Reworking a minibinder for an MTH938/NDUFAF3 family protein

The starting design is a 70-residue minibinder whose three helices lie against an MTH938/NDUFAF3 family protein from Candidatus Legionella polyplacis, or possibly one domain of it. The structures and binding effects described here may be plausible, but all are computed and none is measured.

Target: MHINLEYCQKHSIQSYGSNFIKINSVIYKKSLIVNNNTIISNWKVKSIYDINKNNIKPLILHKANIILIGSNNIQISYLNKLKKFFTKKTAIECMSISSACKVFNILLCENRYVSIGIIL

Starting binder: MKRRRKLSPKEVDEVFDRFYDENPEKFPERIKKGPKSNFGERLARILSEIERKGFREEDVEKILKNLLKE

The two are predicted to dock like this:
């Protein structure tokens, strides 16, 4: 399913599909990290299992209160392992890419500090 | 007819997409809502929990309806 999202903020996600994300009229076909101020277009993560203490760093350096991970292949047991890498002050939530994009745009519109890692 | 088995992540997307499209006035970024709220955080936690635990379609719809009631 291809869904166009409403544009609200600087890095609001304009649209997404099965293998792409569109931000500021640029189409990204590989995993990326987006926050209020930055787009990191070369996040070398192809599944949630690839996430480790080193490659998660760009997600947490923004000092976001909420970190979203969007993946269409979610593994519940590994999500719990990821939460052990973070402090209590940072919420990390994993969901489908579609849902993560909508939530990310909502949080941006609420002027929240947020980071999203999208696994394509 | 509602699916009676636990929804897959794709099926959860379908249900949430429908609620998102059918309730534009409930989503702050669609109505240029000015005052700060914690709706986005609550939505993030609920959607993440739905993916983790797995729920039947009727249960997902009920959870989302309750969230949209402020």
């Amino acid at each position: 399913m291809h869904i166009n999202l409403e544009y609200c903020q600087k890095h609001s996600i304009q649209s997404y599909g099965s293998n792409f994300i569109k931000i500021n009229s640029v189409i990204y076909k590989k995993s990326l990290i987006v926050n209020n101020n930055t787009i990191i277009s070369n996040w070398k993560v192809k599944s949630i299992y690839d996430i480790n203490k080193n490659n998660i760093k760009p997600l947490i350096l923004h000092k976001a209160n909420i970190i979203l991970i969007g993946s269409n292949n979610i593994q519940i047991s590994y999500l719990n392992k990821l939460k052990k890498f973070f402090t209590k002050k940072t919420a990390i939530e994993c969901m489908s890419i579609s849902s993560a994009c909508k939530v990310f745009n909502i949080l941006l519109c609420e002027n929240r500090y947020v980071s999203i890692g999208i696994i394509l | 007819m509602k699916r009676r088995r636990k929804l897959s992540p794709k099926e959860v997307d379908e249900v949430f997409d429908r609620f998102y499209d059918e309730n534009p006035e409930k989503f702050p970024e669609r109505i240029k809502k000015g005052p700060k709220s914690n709706f986005g955080e609550r939505l993030a936690r609920i959607l993440s929990e739905i993916e983790r635990k797995g729920f039947r379609e009727e249960d997902v719809e009920k959870i989302l309806k309750n969230l949209l009631k402020e």

Much of the interface surrounds one target helix. The binder's first helix meets its Ser98, Ser99 and Lys102, and the second covers its Ile106 and Cys109. The third runs from the target's Glu110 and Val103 to a strand carrying Glu93, Cys94 and Met95. Each variant is made from the running best and compared with it.

What does F16N do in the binder's first helix? Prediction: binding is far weaker. Phe16 lies against the target's Lys102, and with asparagine there the binder cannot be placed reliably. A ring can cover the hydrocarbon stretch of a lysine, which a short polar amide probably cannot. The starting design stays.

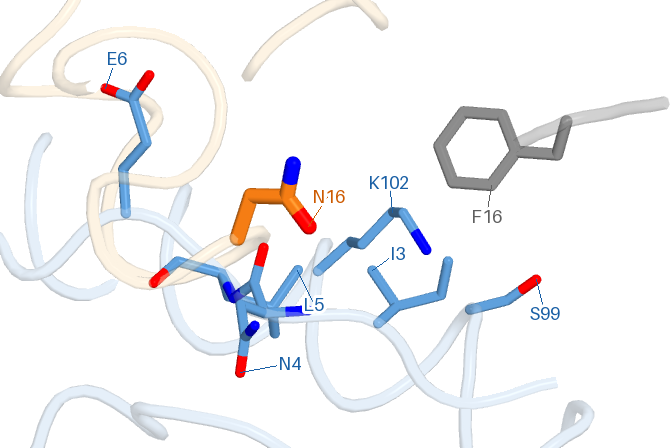
F16N laid onto the earlier pose near the target's Ser99 and Lys102, with the old side chain gray, the new one orange and target residues blue. Only one of the repeated predictions is pictured each time, with dashes for its possible hydrogen bonds; some don't hold up in repeat predictions, and the text doesn't count them.

How about R52F, in the third helix? Prediction: binding is about the same. Arg52 touches the target's Ile76, while phenylalanine also reaches Ile74, Leu79 and Cys94. The binder's Leu47 loses the target's Met95, however, which may offset the broader nonpolar contact. The mutation is not kept.

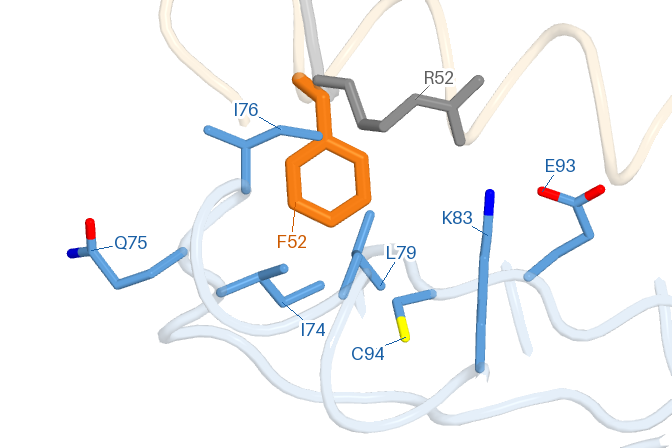
R52F beside the target's Ile74, Ile76, Leu79 and Cys94.

What happens with F16Y? Prediction: the variant is expected to be a stronger binder. The ring still rests on the target's Lys102. Nearby, the binder's Asp13 trades hydrogen bonds to the target's Ser96 and Ser99 for one to Ser98 and a salt bridge with Lys102. Binder Tyr20 leaves that lysine, and binder Glu41 meets the target's Arg112. The new hydroxyl has no evident partner, so the benefit may be indirect. This becomes the running best.

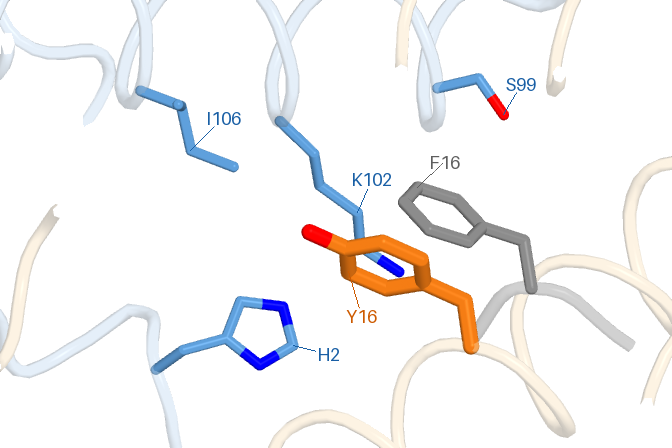
F16Y with the target's Ser99, Lys102 and Ile106.

And Y16E together with R52K? Prediction: the pair is heavily disfavored by the calculation. The tyrosine against the target's Lys102 and the arginine against its Ile76 are both replaced, and no dependable pose emerges. Glutamate might have paired with the lysine, but losing the ring is a likely problem, given F16N. R52K could also contribute.

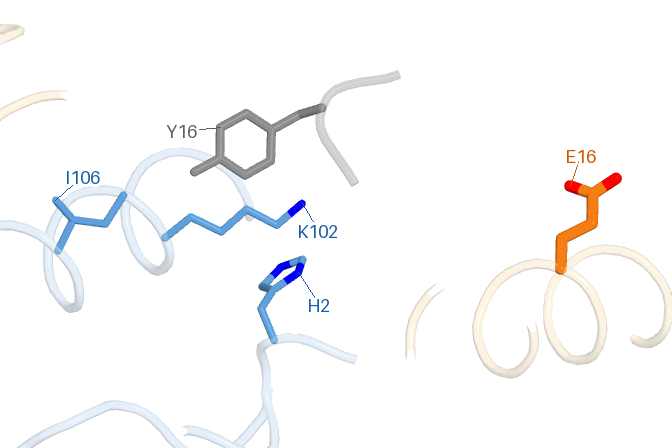
Y16E laid onto the earlier pose, near the target's His2, Lys102 and Ile106.

Does Y20L make a difference? Prediction: binding is essentially unchanged. In the running best Tyr20 has no consistent contact with the target, and leucine finds none either, so the swap seems to risk little. The binder's Lys32 picks up the target's Tyr7, but Tyr20 stays.

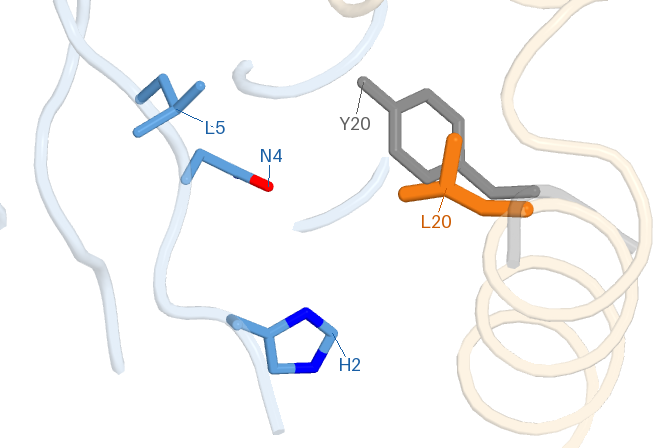
Y20L near the target's His2, Asn4 and Leu5.

How does the third helix take S48P? Prediction: the variant finishes about level. Ser48 hydrogen-bonds to the target's Glu93 and the backbone of Cys94, whereas proline simply nestles against Cys94 and Met95. The binder's Glu41 and Ala44 also lose contacts. Proline usually strains a helix, and the contacts do not explain this tolerance. Serine is retained.

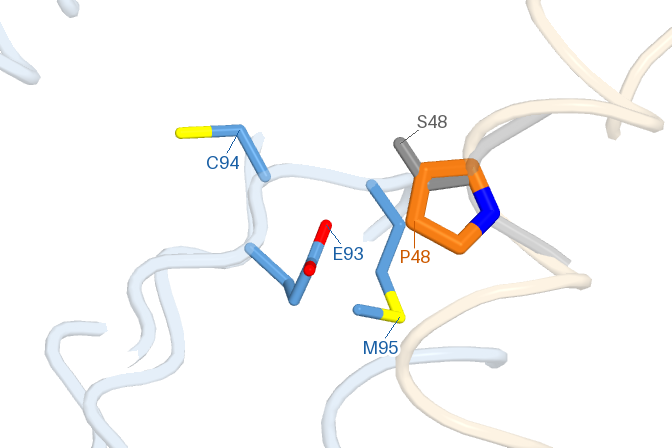
S48P next to the target's Glu93, Cys94 and Met95.

What about E51T, a turn further along? Prediction: binding is weaker. In the running best, Glu51 hydrogen-bonds to the target's Ser99 and to both the side chain and backbone of Ser96. Threonine only touches Met95, apparently too short to reach the serines. The binder's Asp13 returns to them, but gives up its bonds to Ser98 and Lys102. Glu51 stays.

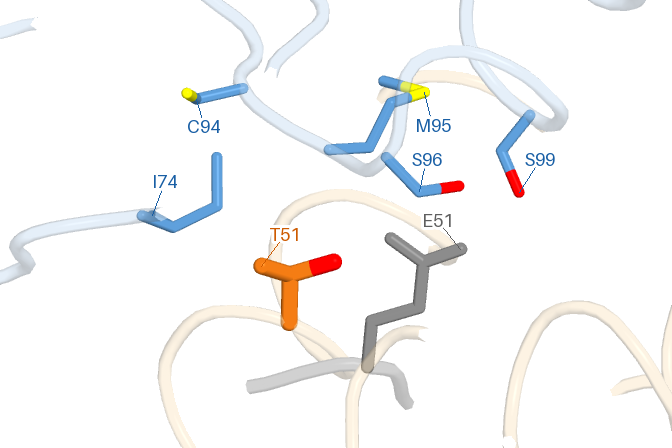
E51T among the target's Met95, Ser96 and Ser99.

What follows from combining L43Q and L47K? Prediction: the variant comes out far behind. Leu43 sits against the target's Val103 and Leu47 against its Ser99, and without them the modelled binder has no convincing position. Burying an amide and a charge here is probably costly, though their separate effects are unknown.

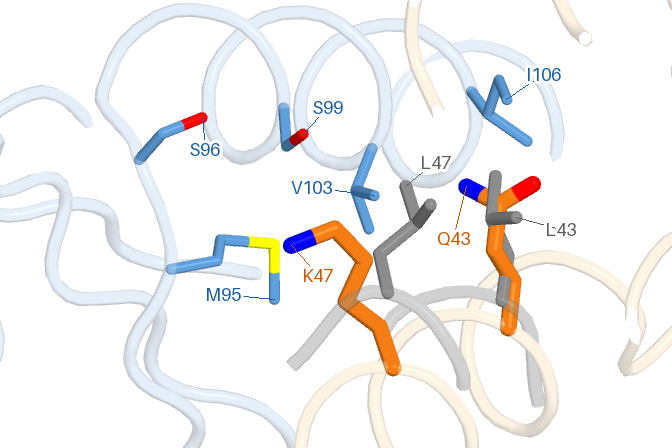
L43Q and L47K facing the target's Met95, Ser99, Val103 and Ile106.

Does K33N, in the second helix, matter? Prediction: binding is stronger. Neither side chain holds a contact with the target, so there is no direct explanation. Elsewhere, the binder's Tyr20 hydrogen-bonds to the backbone of the target's Asn4, and binder Glu29 leaves Ile106 and forms a backbone hydrogen bond with the target's Tyr7. Binder Asp13 also bonds to the target's own Tyr16. K33N joins the running best.

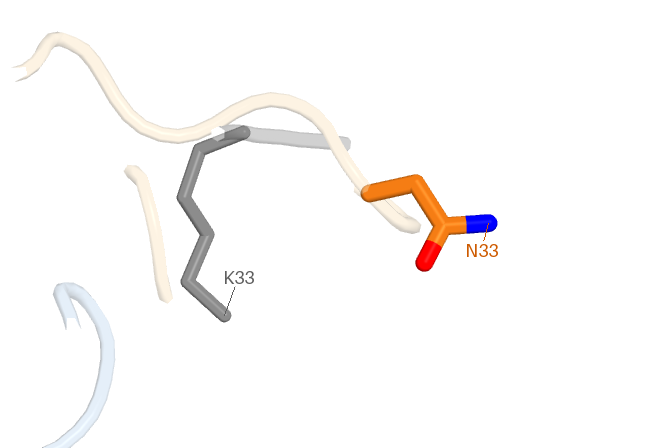
K33N, with the old binder laid onto the new pose and no target residue close enough to draw.

Where do Y16F and L47F lead together? Prediction: to a much weaker binder. Both new rings make contact, Phe16 with the target's Ser99 and Lys102, and Phe47 with Met95 as well as the Ser99 that leucine touched. Yet the binder's Pro28 loses the target's Glu110, and the bonds to the target's Tyr7 and Tyr16 disappear. The rings may crowd the area around Ser99. Neither is adopted.

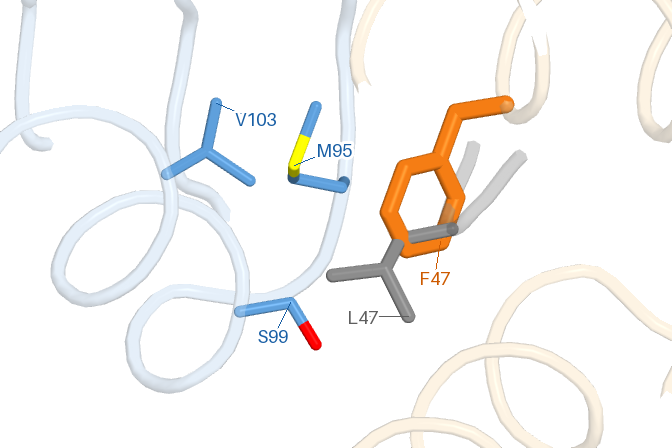
L47F with the target's Met95, Ser99 and Val103.

What if L47F is paired with P28E? Prediction: the calculation disfavors the pair. Phe47 spreads from the target's Ser99 onto Met95 and Val103. Pro28 covered the target's Ile106, Cys109 and Glu110, while glutamate finds no lasting partner, although the binder's Ile31 moves onto Ile106. Either mutation could be responsible, and the running best stands.

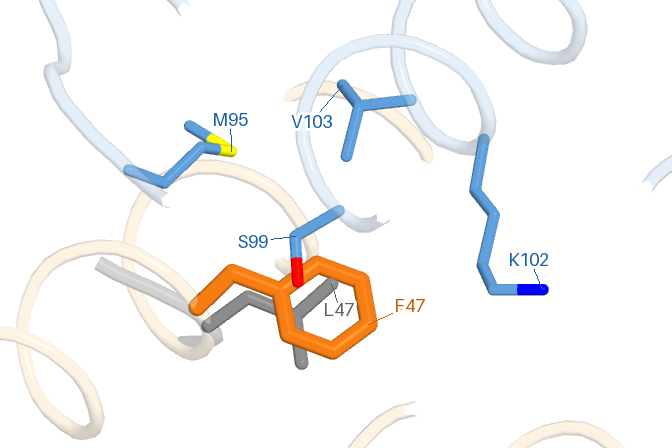
L47F amid the target's Met95, Ser99, Lys102 and Val103.

What does P28E do alone? Prediction: binding hardly changes. The proline's contacts vanish again, and the binder's Ile31 again takes up the target's Ile106, perhaps compensating. This points to L47F as the liability in the previous variant. Pro28 remains for now.

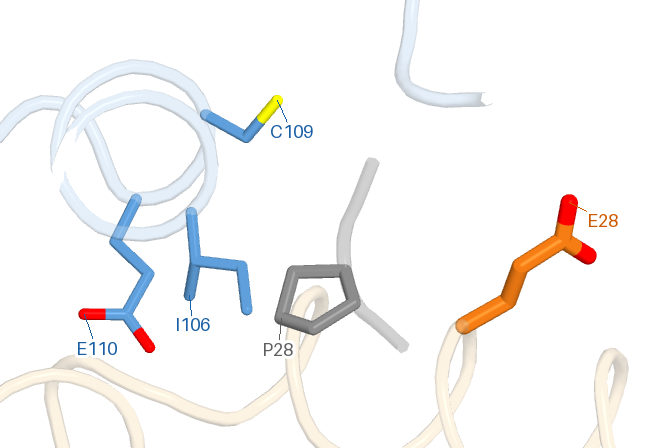
P28E near the target's Ile106, Cys109 and Glu110.

How do Y16F and P28E fare as a pair? Prediction: they come out neither ahead nor behind. Phe16 keeps the ring on the target's Lys102, while Glu28 leaves the target helix for His2 and Ile3 at the N-terminus. The binder's Tyr20 and Pro24 also engage that end of the target. Either aromatic residue appears workable at position 16 in this setting, and the running best is unchanged.

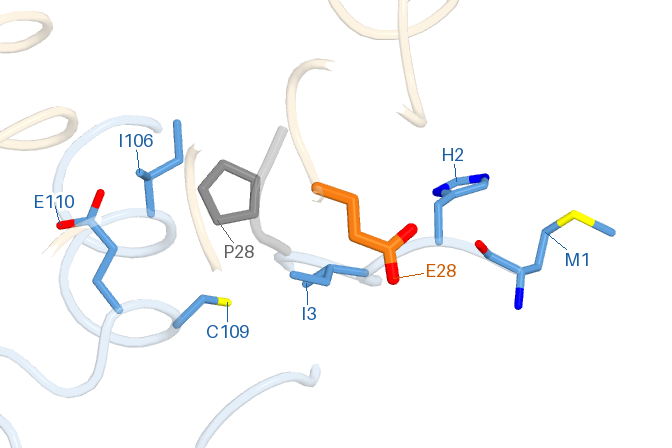
P28E with the target's Met1, His2, Ile3, Ile106, Cys109 and Glu110.

What about Y20M with L47F? Prediction: the variant is expected to be a weaker binder. Methionine gives up Tyr20's hydrogen bond to the backbone of the target's Asn4 and gains no stable contact. Phe47 touches the target's Met95, Ser99, Lys102 and Val103. Every variant with this ring has fallen behind, suggesting that it fits less well than leucine despite its reach, though it is never tried alone.

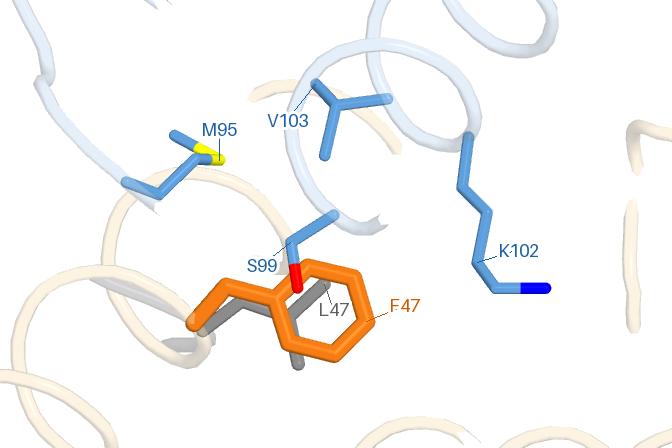
L47F surrounded by the target's Met95, Ser99, Lys102 and Val103.

And Y20M with P28E? Prediction: this pair comes out ahead. The pose shifts, with Met20 meeting the target's Leu5 in place of Asn4, and Glu28 meeting Ile3 in place of the target helix. The binder's Ile31 covers the target's Ile106. P28E alone was neutral, so methionine seems to contribute, possibly only in combination. Both mutations enter the running best.

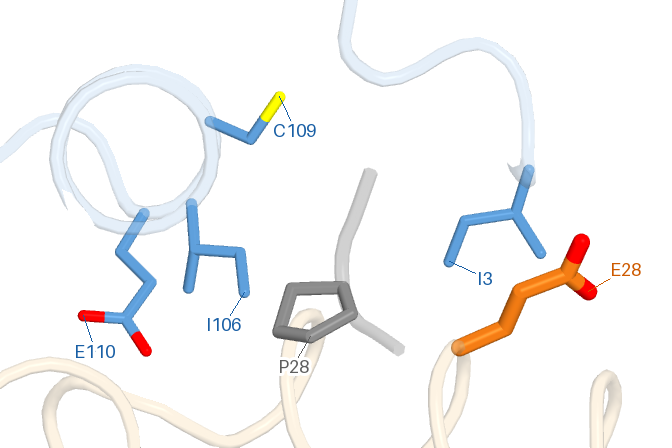
P28E with the target's Ile3, Ile106, Cys109 and Glu110.

What happens when N33K restores the original lysine? Prediction: binding is stronger. Position 33 still has no regular partner. In the following loop, the binder's Pro35 meets the target's Asn111, and Ser37 hydrogen-bonds to Glu110 and, through backbone, to Arg112. Binder Met20 lets go of the target's Leu5. Since the opposite swap was also favored, the effect may depend on the surrounding design or reflect variation in the calculation. This is the new running best.

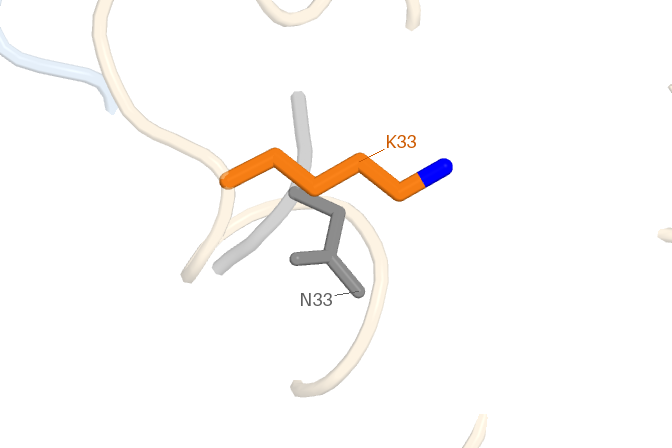
N33K, with no target residue near enough to be drawn.

What does G40K do in the third helix? Prediction: binding is far weaker. Gly40 sits close enough for a backbone hydrogen bond with the target's Glu110, and the lysine variant yields no trustworthy pose. Although the charges are complementary, there is probably no room for a long side chain. Glycine stays.

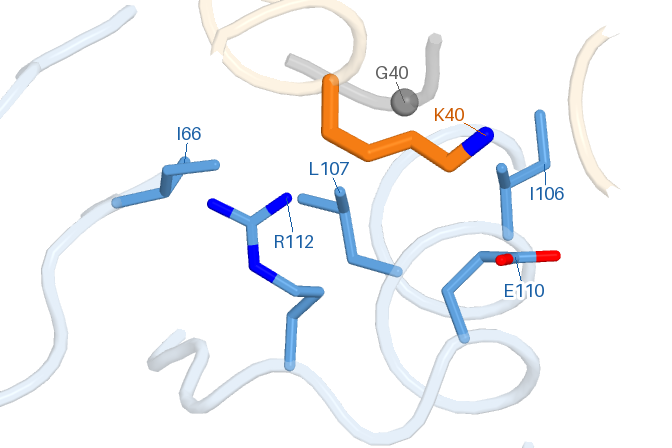
G40K near the target's Ile66, Ile106, Leu107, Glu110 and Arg112.

The best design overall carries F16Y, Y20M and P28E, with Lys33 restored. It is predicted to bind far more strongly than the starting design, and its modelled interface is a confident one.

Final binder: MKRRRKLSPKEVDEVYDRFMDENPEKFEERIKKGPKSNFGERLARILSEIERKGFREEDVEKILKNLLKE

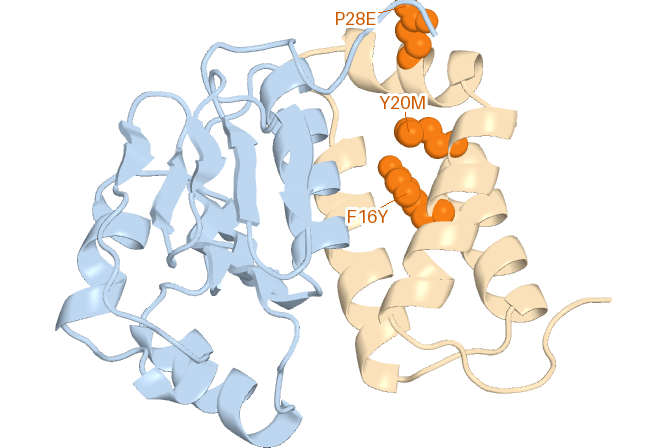
The final complex, with the target pale blue, the binder pale orange and side chains that differ from the start as orange spheres.

Against this target, the predictions favor an aromatic ring at binder position 16, with tyrosine ahead when compared directly, lying on the target's Lys102. The binder's Asp13 and Asp17 form salt bridges with that same lysine. Along the third helix, the predictions favor glycine at 40 beside the target's Glu110, leucines at 43 and 47 against Val103 and Ser99, and a glutamate at 51 that can reach Ser96 and Ser99.

The edges look more flexible. Met20 and Glu28 are favored together, with Glu28 ending up against the target's first three residues and binder Ile31 spanning the target's Ile3, Ile106 and Cys109. Positions 48 and 52 each tolerate a very different side chain, and position 33 shows no consistent preference. The calculations argue against losing the ring at 16, putting a long side chain at 40, making 43 and 47 both polar, enlarging 47 to phenylalanine, or shortening 51 to threonine.